The binder covers a patch of helices and loops on a Fur family transcriptional regulator from Bacillaceae. This surface mixes nonpolar and polar side chains with several charged ones, and an 87-residue minibinder meets it with its strands and loops.

Target sequence: MEDEQLVPLLKKRGLRITAQRVLILKTIASLGGHPSAEDIHRELPYMSLPTIYSNLKLFVKLGILKELSHGDAKSKYELFTSQHYHVICKSCGKIADLDYPHLKEVEHAAAQLTNFKVNSHFLGIYGICTTCQEQQQR

Starting binder: MSLREEFKERLKRIVERLRGNERLKVEWDINDVVTVQVGDPDNLVEIMLAGNFVLIVVGDKVEEFKIDDPEEILEKFVRKVKEKLAQ

The predicted pose of the binder on its target:
Amino acid sequence: MEDEQLVPLLKKRGLRITAQRVLILKTIASLGGHPSAEDIHRELPYMSLPTIYSNLKLFVKLGILKELSHGDAKSKYELFTSQHYHVICKSCGKIADLDYPHLKEVEHAAAQLTNFKVNSHFLGIYGICTTCQEQQQR
Amino acid sequence: MSLREEFKERLKRIVERLRGNERLKVEWDINDVVTVQVGDPDNLVEIMLAGNFVLIVVGDKVEEFKIDDPEEILEKFVRKVKEKLAQ
Repeated sequence: MEDEQLVPLLKKRGLRITAQRVLILKTIASLGGHPSAEDIHRELPYMSLPTIYSNLKLFVKLGILKELSHGDAKSKYELFTSQHYHVICKSCGKIADLDYPHLKEVEHAAAQLTNFKVNSHFLGIYGICTTCQEQQQR
Repeated sequence: MSLREEFKERLKRIVERLRGNERLKVEWDINDVVTVQVGDPDNLVEIMLAGNFVLIVVGDKVEEFKIDDPEEILEKFVRKVKEKLAQ
């Protein structure tokens, strides 16, 4: 993921381009998967963890990142340009991507039934991953 | 002395010199980001020491350099500040 792709993303959301913001987003793109703040900090040890958290919170608020969380487990992050759903192990917190068509009909139904102007939805599917299934079967 | 340490020492001397100019507001934060404001708050030149890399940001332009020659990189930074002072 090159700076030419990250700079427009920040600008579209009204954010000033800073070295820290570019580095955080570039690191998330490079790591792939669903990194935690600690995973990001491991790649950026010269940046304080509070700075990383502050920017991650801002990026989620502005729709640059999706935040994926389960109970008290650490939040995971991904670029919002992903159009995946997620399956989350309720036992260990492992996240699997679900490449499934966007469920626009659910958004439409929500608007019809509640009279809200509906902008988006978030869907998490919970289950038990294969590793945890094996532990439960013993 | 490592190239990172040499870079930081040279940058410190540059910042001290830049702070002598009343048109400039220079900040150095805990993340080793130096921000030079030239007059207006939106007119910024930023340099960040990021491990073995340096980033220089002016407006929407981001440049990344490996720390191979601290003097050369810092000359680029100073040049961008001077360009902002000129306009």

The structures and outcomes here are computed rather than measured, so every effect on binding is a prediction. Each design carries mutations made in the best binder so far, called the reference, and is compared with it.

Q: What comes of valine in place of Leu44 and methionine in place of Leu55? In the starting binder, Leu44 rests against the target's Arg16, and Leu55 against its Ala19 and Leu23.

A: The design ranks higher, and both mutations enter the reference. Val44 only grazes Arg16, while Met55 keeps both of its partners and adds the target's Val22. The longer, flexible methionine may fit this nonpolar patch better, though neither mutation is tested alone.

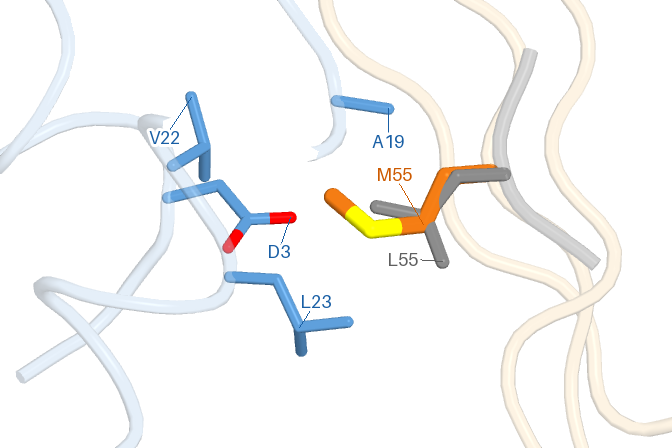
Methionine in place of Leu55, with the old side chain gray, the new one orange and the target's Asp3, Ala19, Val22 and Leu23 blue. The close-ups each come from a single predicted structure, whose polar contacts are dashed; the text goes by what most predictions agree on, which may be fewer bonds.

Q: How about leucine in place of Ala50, which touches the target's Tyr46, and tyrosine in place of Phe53, which touches its Leu23?

A: This pair is far inferior by the score. The binder can no longer be placed reliably on the target. Leucine may crowd Tyr46, or the added hydroxyl may sit poorly beside nonpolar Leu23.

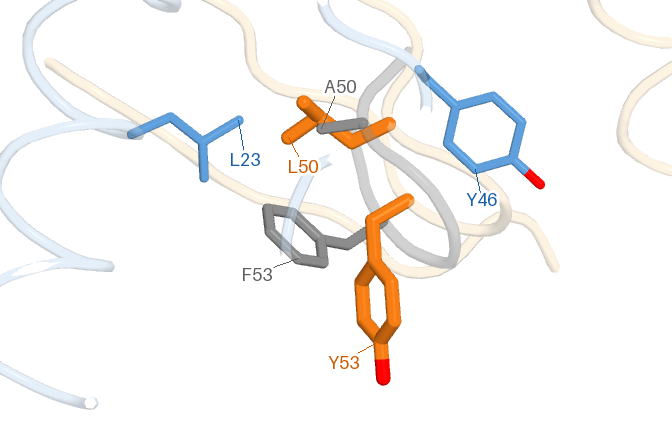
Leucine in place of Ala50 and tyrosine in place of Phe53, with the target's Leu23 and Tyr46.

Q: What follows from asparagine in place of Asp32, glutamate in place of Asp60 and proline in place of Lys66? Only Asp60 has a steady contact, lying against the target's Lys11 in a salt bridge.

A: The mutations are predicted to strengthen binding, and all three join the reference. Glu60 keeps the bridge and also reaches the target's Val7, while Asn32 and Pro66 make no lasting contact. Elsewhere, binder Glu46 gains a salt bridge to target Arg16, and binder Val62 meets target Val22. Glutamate's longer reach with the same charge may help, but the other mutations could contribute indirectly.

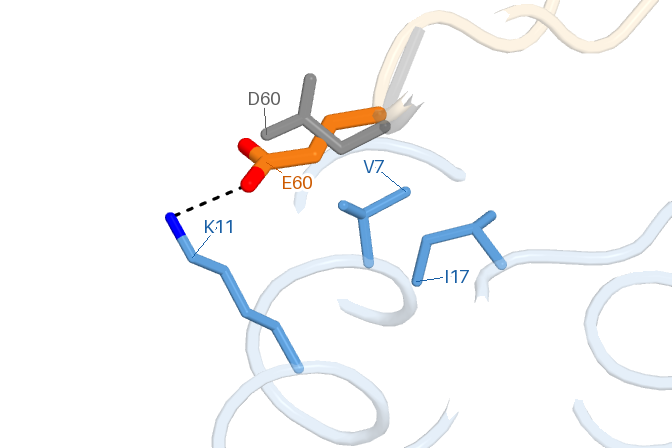
Glutamate in place of Asp60, with the target's Val7, Lys11 and Ile17.

Q: What about alanine in place of Val44 and threonine in place of Glu64? Val44 grazes the target's Arg16, while Glu64 forms a salt bridge with its Lys26 and lies near its similarly charged Asp3.

A: The design ranks far lower. Ala44 has no steady contact, and Thr64 loses the bridge and just brushes Asp3. The target's Tyr46 gains contact with binder Arg4 but loses Met48 and Ala50, and binder Glu60 leaves target Val7. The shorter side chains may let the binder shift.

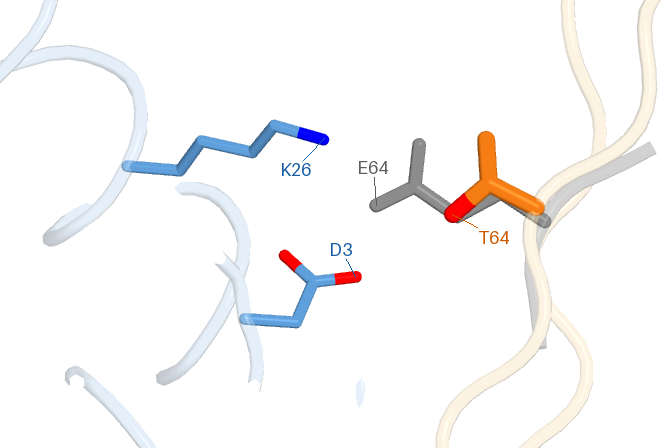
Threonine in place of Glu64, with the target's Asp3 and Lys26.

Q: How does the binder fare with valine in place of Met48, leucine in place of Ala50 and serine in place of Glu60? Met48 nestles among the target's Ala19, Gln20, Leu23 and Tyr46. Ala50 also meets Tyr46, and Glu60 meets the target's Val7 and Lys11.

A: Binding is predicted to weaken greatly, and no dependable bound arrangement emerges. Lost reach at position 48, crowding at 50 and lost charge at 60 are all plausible causes.

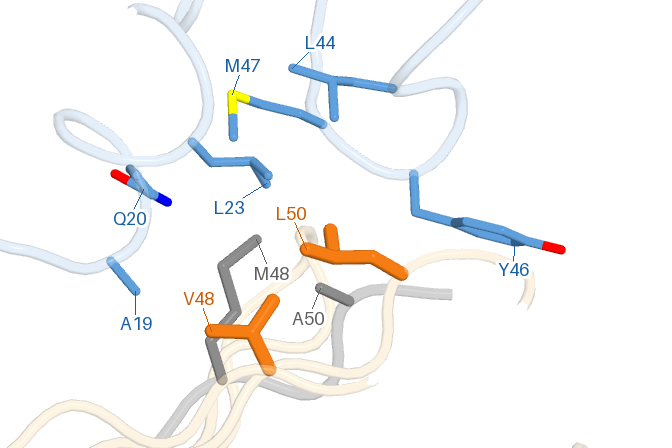
Valine in place of Met48 and leucine in place of Ala50, with the target's Ala19, Gln20, Leu23 and Tyr46.

Q: And leucine in place of Asn31, valine in place of Ala50 and tyrosine in place of Glu64? Asn31 touches the target's Met47 and hydrogen-bonds to its Ser48 backbone and Thr51. Ala50 and Glu64 meet the target's Tyr46 and Lys26, respectively.

A: By the score, this design is far inferior, and its placement is uncertain. Leucine's side chain cannot form hydrogen bonds and tyrosine lacks a negative charge, so lost polar pairings may be responsible.

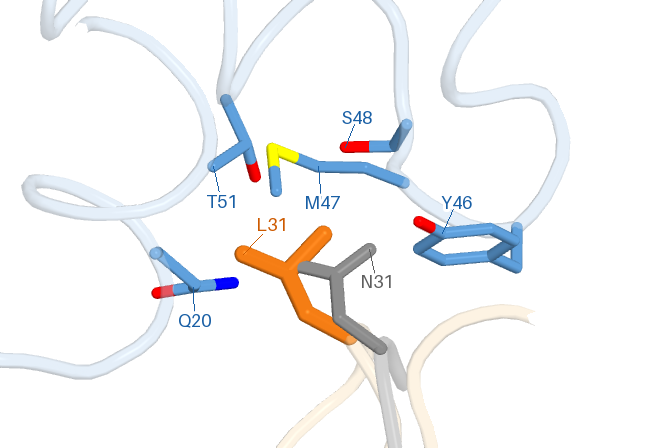
Leucine in place of Asn31, with the target's Met47, Ser48 and Thr51.

Q: What happens with tryptophan in place of Asn31, proline in place of Gly51 and isoleucine in place of Glu60? Asn31 bonds to the target's Ser48 and Thr51, Gly51 skims its Tyr46, and Glu60 pairs with its Lys11.

A: The combination ranks much lower, with no convincing fit to the target. Tryptophan may be too bulky, proline may distort the loop, and isoleucine cannot make a salt bridge.

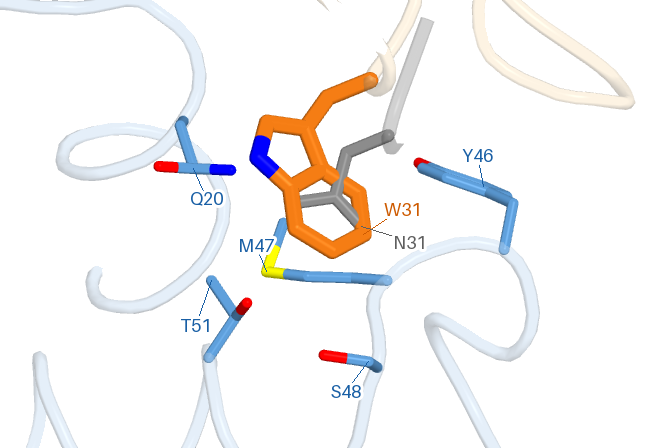
Tryptophan in place of Asn31, with the target's Tyr46, Met47, Ser48 and Thr51.

Q: What is the effect of glycine in place of Glu60 and phenylalanine in place of Glu64? These glutamates pair with the target's Lys11 and Lys26.

A: They are predicted to weaken binding sharply, and the model settles on no trustworthy complex. Both mutations remove a negative charge facing a lysine, which is a likely reason, although glycine may also loosen the loop.

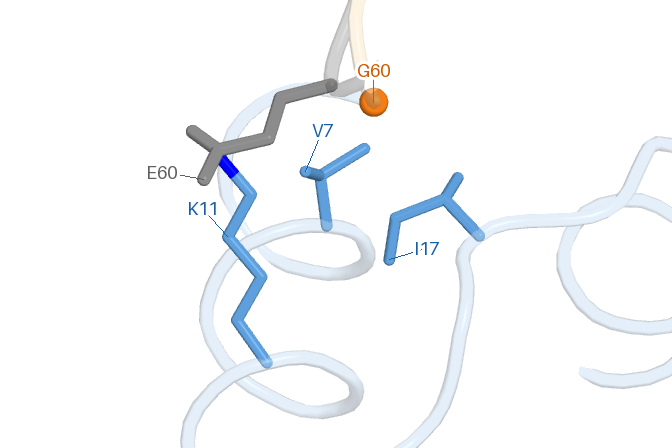
Glycine in place of Glu60, with the target's Val7, Lys11 and Ile17.

Q: How about threonine in place of Asn31, aspartate in place of Glu46 and glycine in place of Ala50? Binder Glu46 bridges to the target's Arg16, touches its Thr18 and hydrogen-bonds to its Ala19 backbone. Asn31 bonds to the target's Ser48 and Thr51, and Ala50 touches its Tyr46.

A: The result is far inferior by the score and has no reliable binding geometry. Each new side chain has less reach, so even similar chemistry may fall short of the old partners.

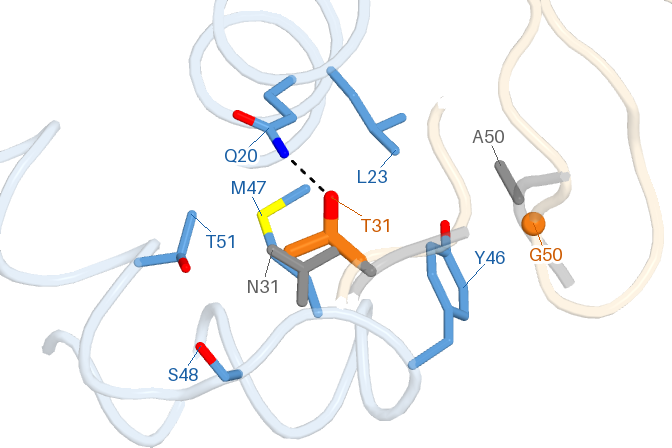
Threonine in place of Asn31 and glycine in place of Ala50, with the target's Tyr46, Met47, Ser48 and Thr51.

Q: What comes of threonine in place of Ile47, aspartate in place of Asn52 and alanine in place of Glu72? These sit in a strand, a loop and a helix, none in steady contact with the target.

A: The design ranks about level with the reference, which stays as it is. The new residues make no steady contact either, probably explaining the tolerance.

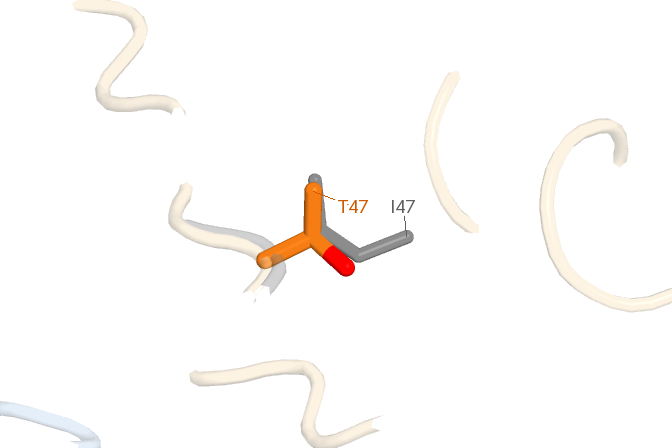
Threonine in place of Ile47, with no target residue near enough to draw.

Q: What about arginine in place of Met48 and isoleucine in place of Val62? Met48 lies among the target's Ala19, Gln20, Leu23 and Tyr46, and Val62 against its Val22.

A: Predicted binding is far weaker, and the binder finds no clear position. Burying arginine's charge among mostly nonpolar neighbors is probably costly, though the larger isoleucine could also interfere.

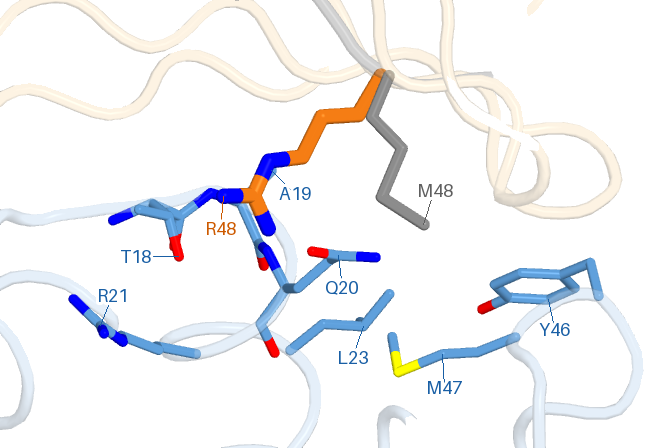
Arginine in place of Met48, with the target's Ala19, Gln20, Arg21, Leu23 and Tyr46.

Q: How does a design fare with threonine in place of Asp29, tyrosine in place of Asn31 and lysine in place of Met55? Asp29 brushes the target's Gln20, Asn31 bonds to its Ser48 and Thr51, and Met55 covers its Ala19, Val22 and Leu23.

A: It ranks far lower, leaving no credible complex to inspect. Lysine brings charge to a nonpolar patch, and tyrosine may not fit where asparagine does.

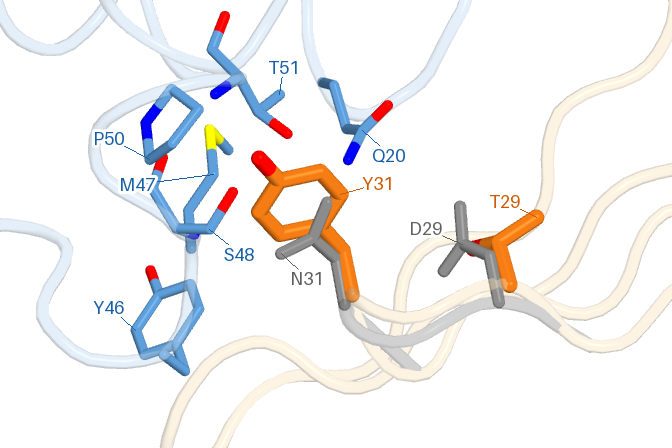
Tyrosine in place of Asn31 and threonine in place of Asp29, with the target's Gln20, Met47, Ser48 and Thr51.

Q: And tyrosine in place of Val44, which grazes the target's Arg16, with lysine in place of Glu64, which pairs with its Lys26?

A: This design is inferior by the score. Tyr44 lies against Arg16 and hydrogen-bonds to the target's Ile17 backbone, but Lys64 puts a positive charge beside Lys26. Binder Glu46 loses its bridge to Arg16, and binder Val62 leaves target Val22. Repulsion and lost contacts seem to outweigh the tyrosine's gains, which may nonetheless explain why the drop is smaller than with Ala44 and Thr64.

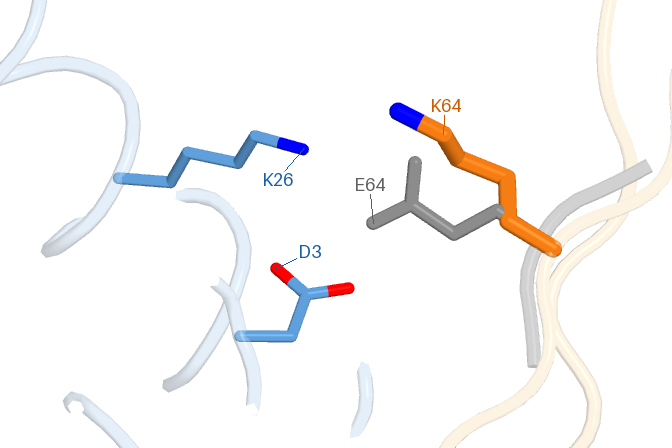
Lysine in place of Glu64, with the target's Asp3 and Lys26.

Q: What follows from arginine in place of Glu60 and proline in place of Glu64, the partners of the target's Lys11 and Lys26?

A: A large weakening of binding is predicted, with no well-defined placement. Arginine may repel Lys11, while proline removes the other negative charge and may disrupt its strand.

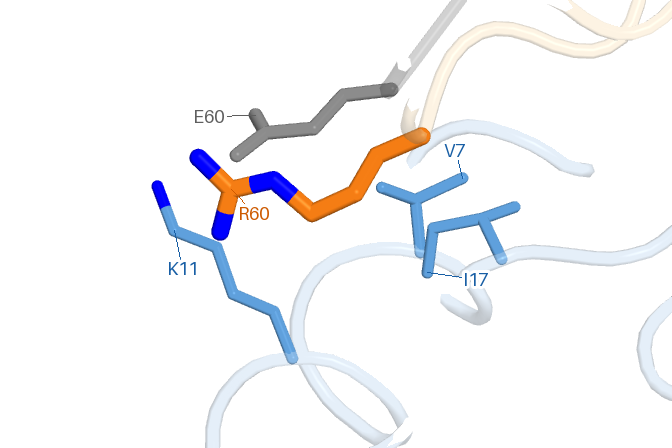
Arginine in place of Glu60, with the target's Val7, Lys11 and Ile17.

Q: What happens with aspartate in place of Asn31, glutamate in place of Ala50 and leucine in place of Glu64? Asn31 bonds to the target's Ser48 and Thr51, Ala50 touches its Tyr46, and Glu64 bridges to its Lys26.

A: The design ranks much lower, and how it would sit is unclear. Aspartate keeps asparagine's shape but loses its hydrogen-bond donor, glutamate adds bulk and charge beside Tyr46, and leucine cannot pair with Lys26. Any of these could matter.

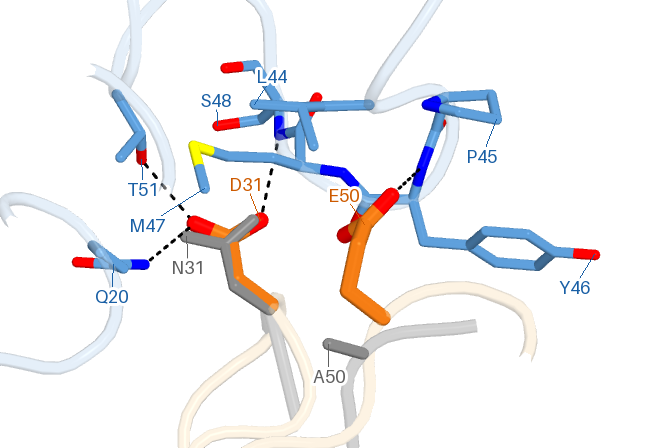
Aspartate in place of Asn31 and glutamate in place of Ala50, with the target's Tyr46, Met47, Ser48 and Thr51.

Q: How about lysine in place of Glu60 and arginine in place of Glu64, where the reference has salt bridges to the target's Lys11 and Lys26?

A: The pair proves far inferior by the score and yields no dependable complex. Both sites would set positive against positive, so repulsion is a likely cause.

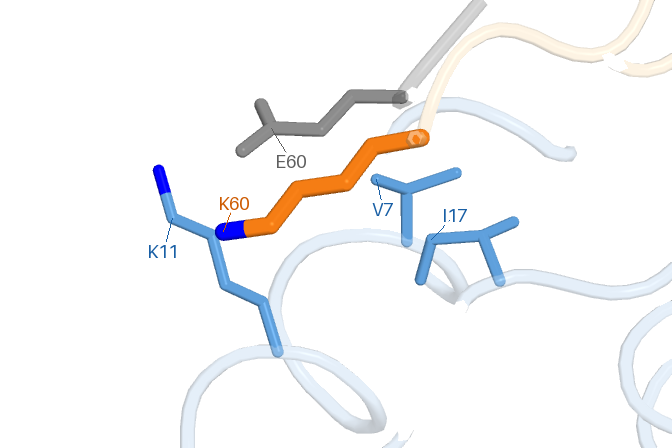
Lysine in place of Glu60, with the target's Val7, Lys11 and Ile17.

Q: What is the effect of leucine in place of Met48 and isoleucine in place of Glu60? Met48 contacts the target's Ala19, Gln20, Leu23 and Tyr46, and Glu60 its Val7 and Lys11.

A: Binding is predicted to weaken greatly, and the binder's position is unresolved. Branched leucine may fit less well than methionine, but losing the charge at position 60 could account for the result by itself.

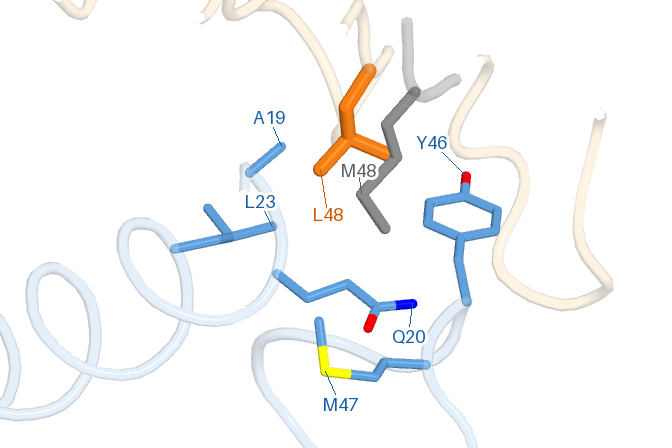
Leucine in place of Met48, with the target's Ala19, Gln20, Leu23 and Tyr46.

Q: Which design is best overall?

A: It is the third, carrying Asn32, Val44, Met55, Glu60 and Pro66. It ranks far higher than the starting binder, and its interface is predicted with confidence.

Final binder: MSLREEFKERLKRIVERLRGNERLKVEWDINNVVTVQVGDPDNVVEIMLAGNFVMIVVGEKVEEFPIDDPEEILEKFVRKVKEKLAQ

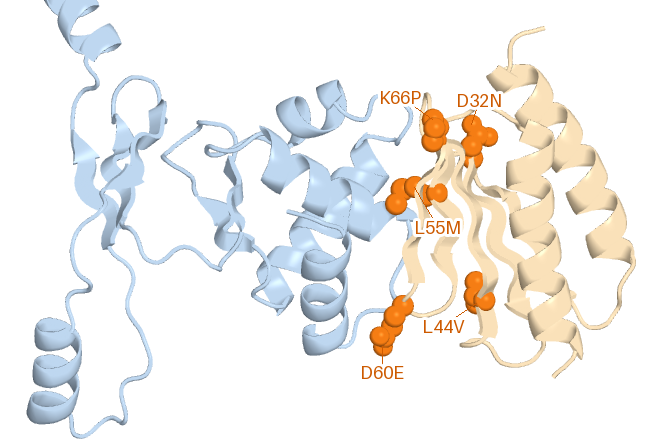
The whole final complex, with the target pale blue, the binder pale orange and the side chains that differ from the start as orange spheres.

Q: What does this target want from a binder?

A: The predictions favor a nonpolar center, with flexible methionines at binder positions 48 and 55 over the target's Ala19 and Leu23. Around them, Phe53 meets the target's Leu23, Val57 its Ile17 and Ala19, Val62 its Val22, Val33 its Gln20 and the small Ala50 its Tyr46.

They also favor glutamates at binder positions 46, 60 and 64, facing the target's Arg16, Lys11 and Lys26, and asparagine at 31 for hydrogen bonds to its Ser48 and Thr51.

The changes to avoid appear to be removing or reversing the charges at 60 and 64, shortening Glu46, putting charge in the nonpolar center, and replacing Asn31, Met48 or Ala50. Because every design combines mutations, these preferences for single positions remain inferences.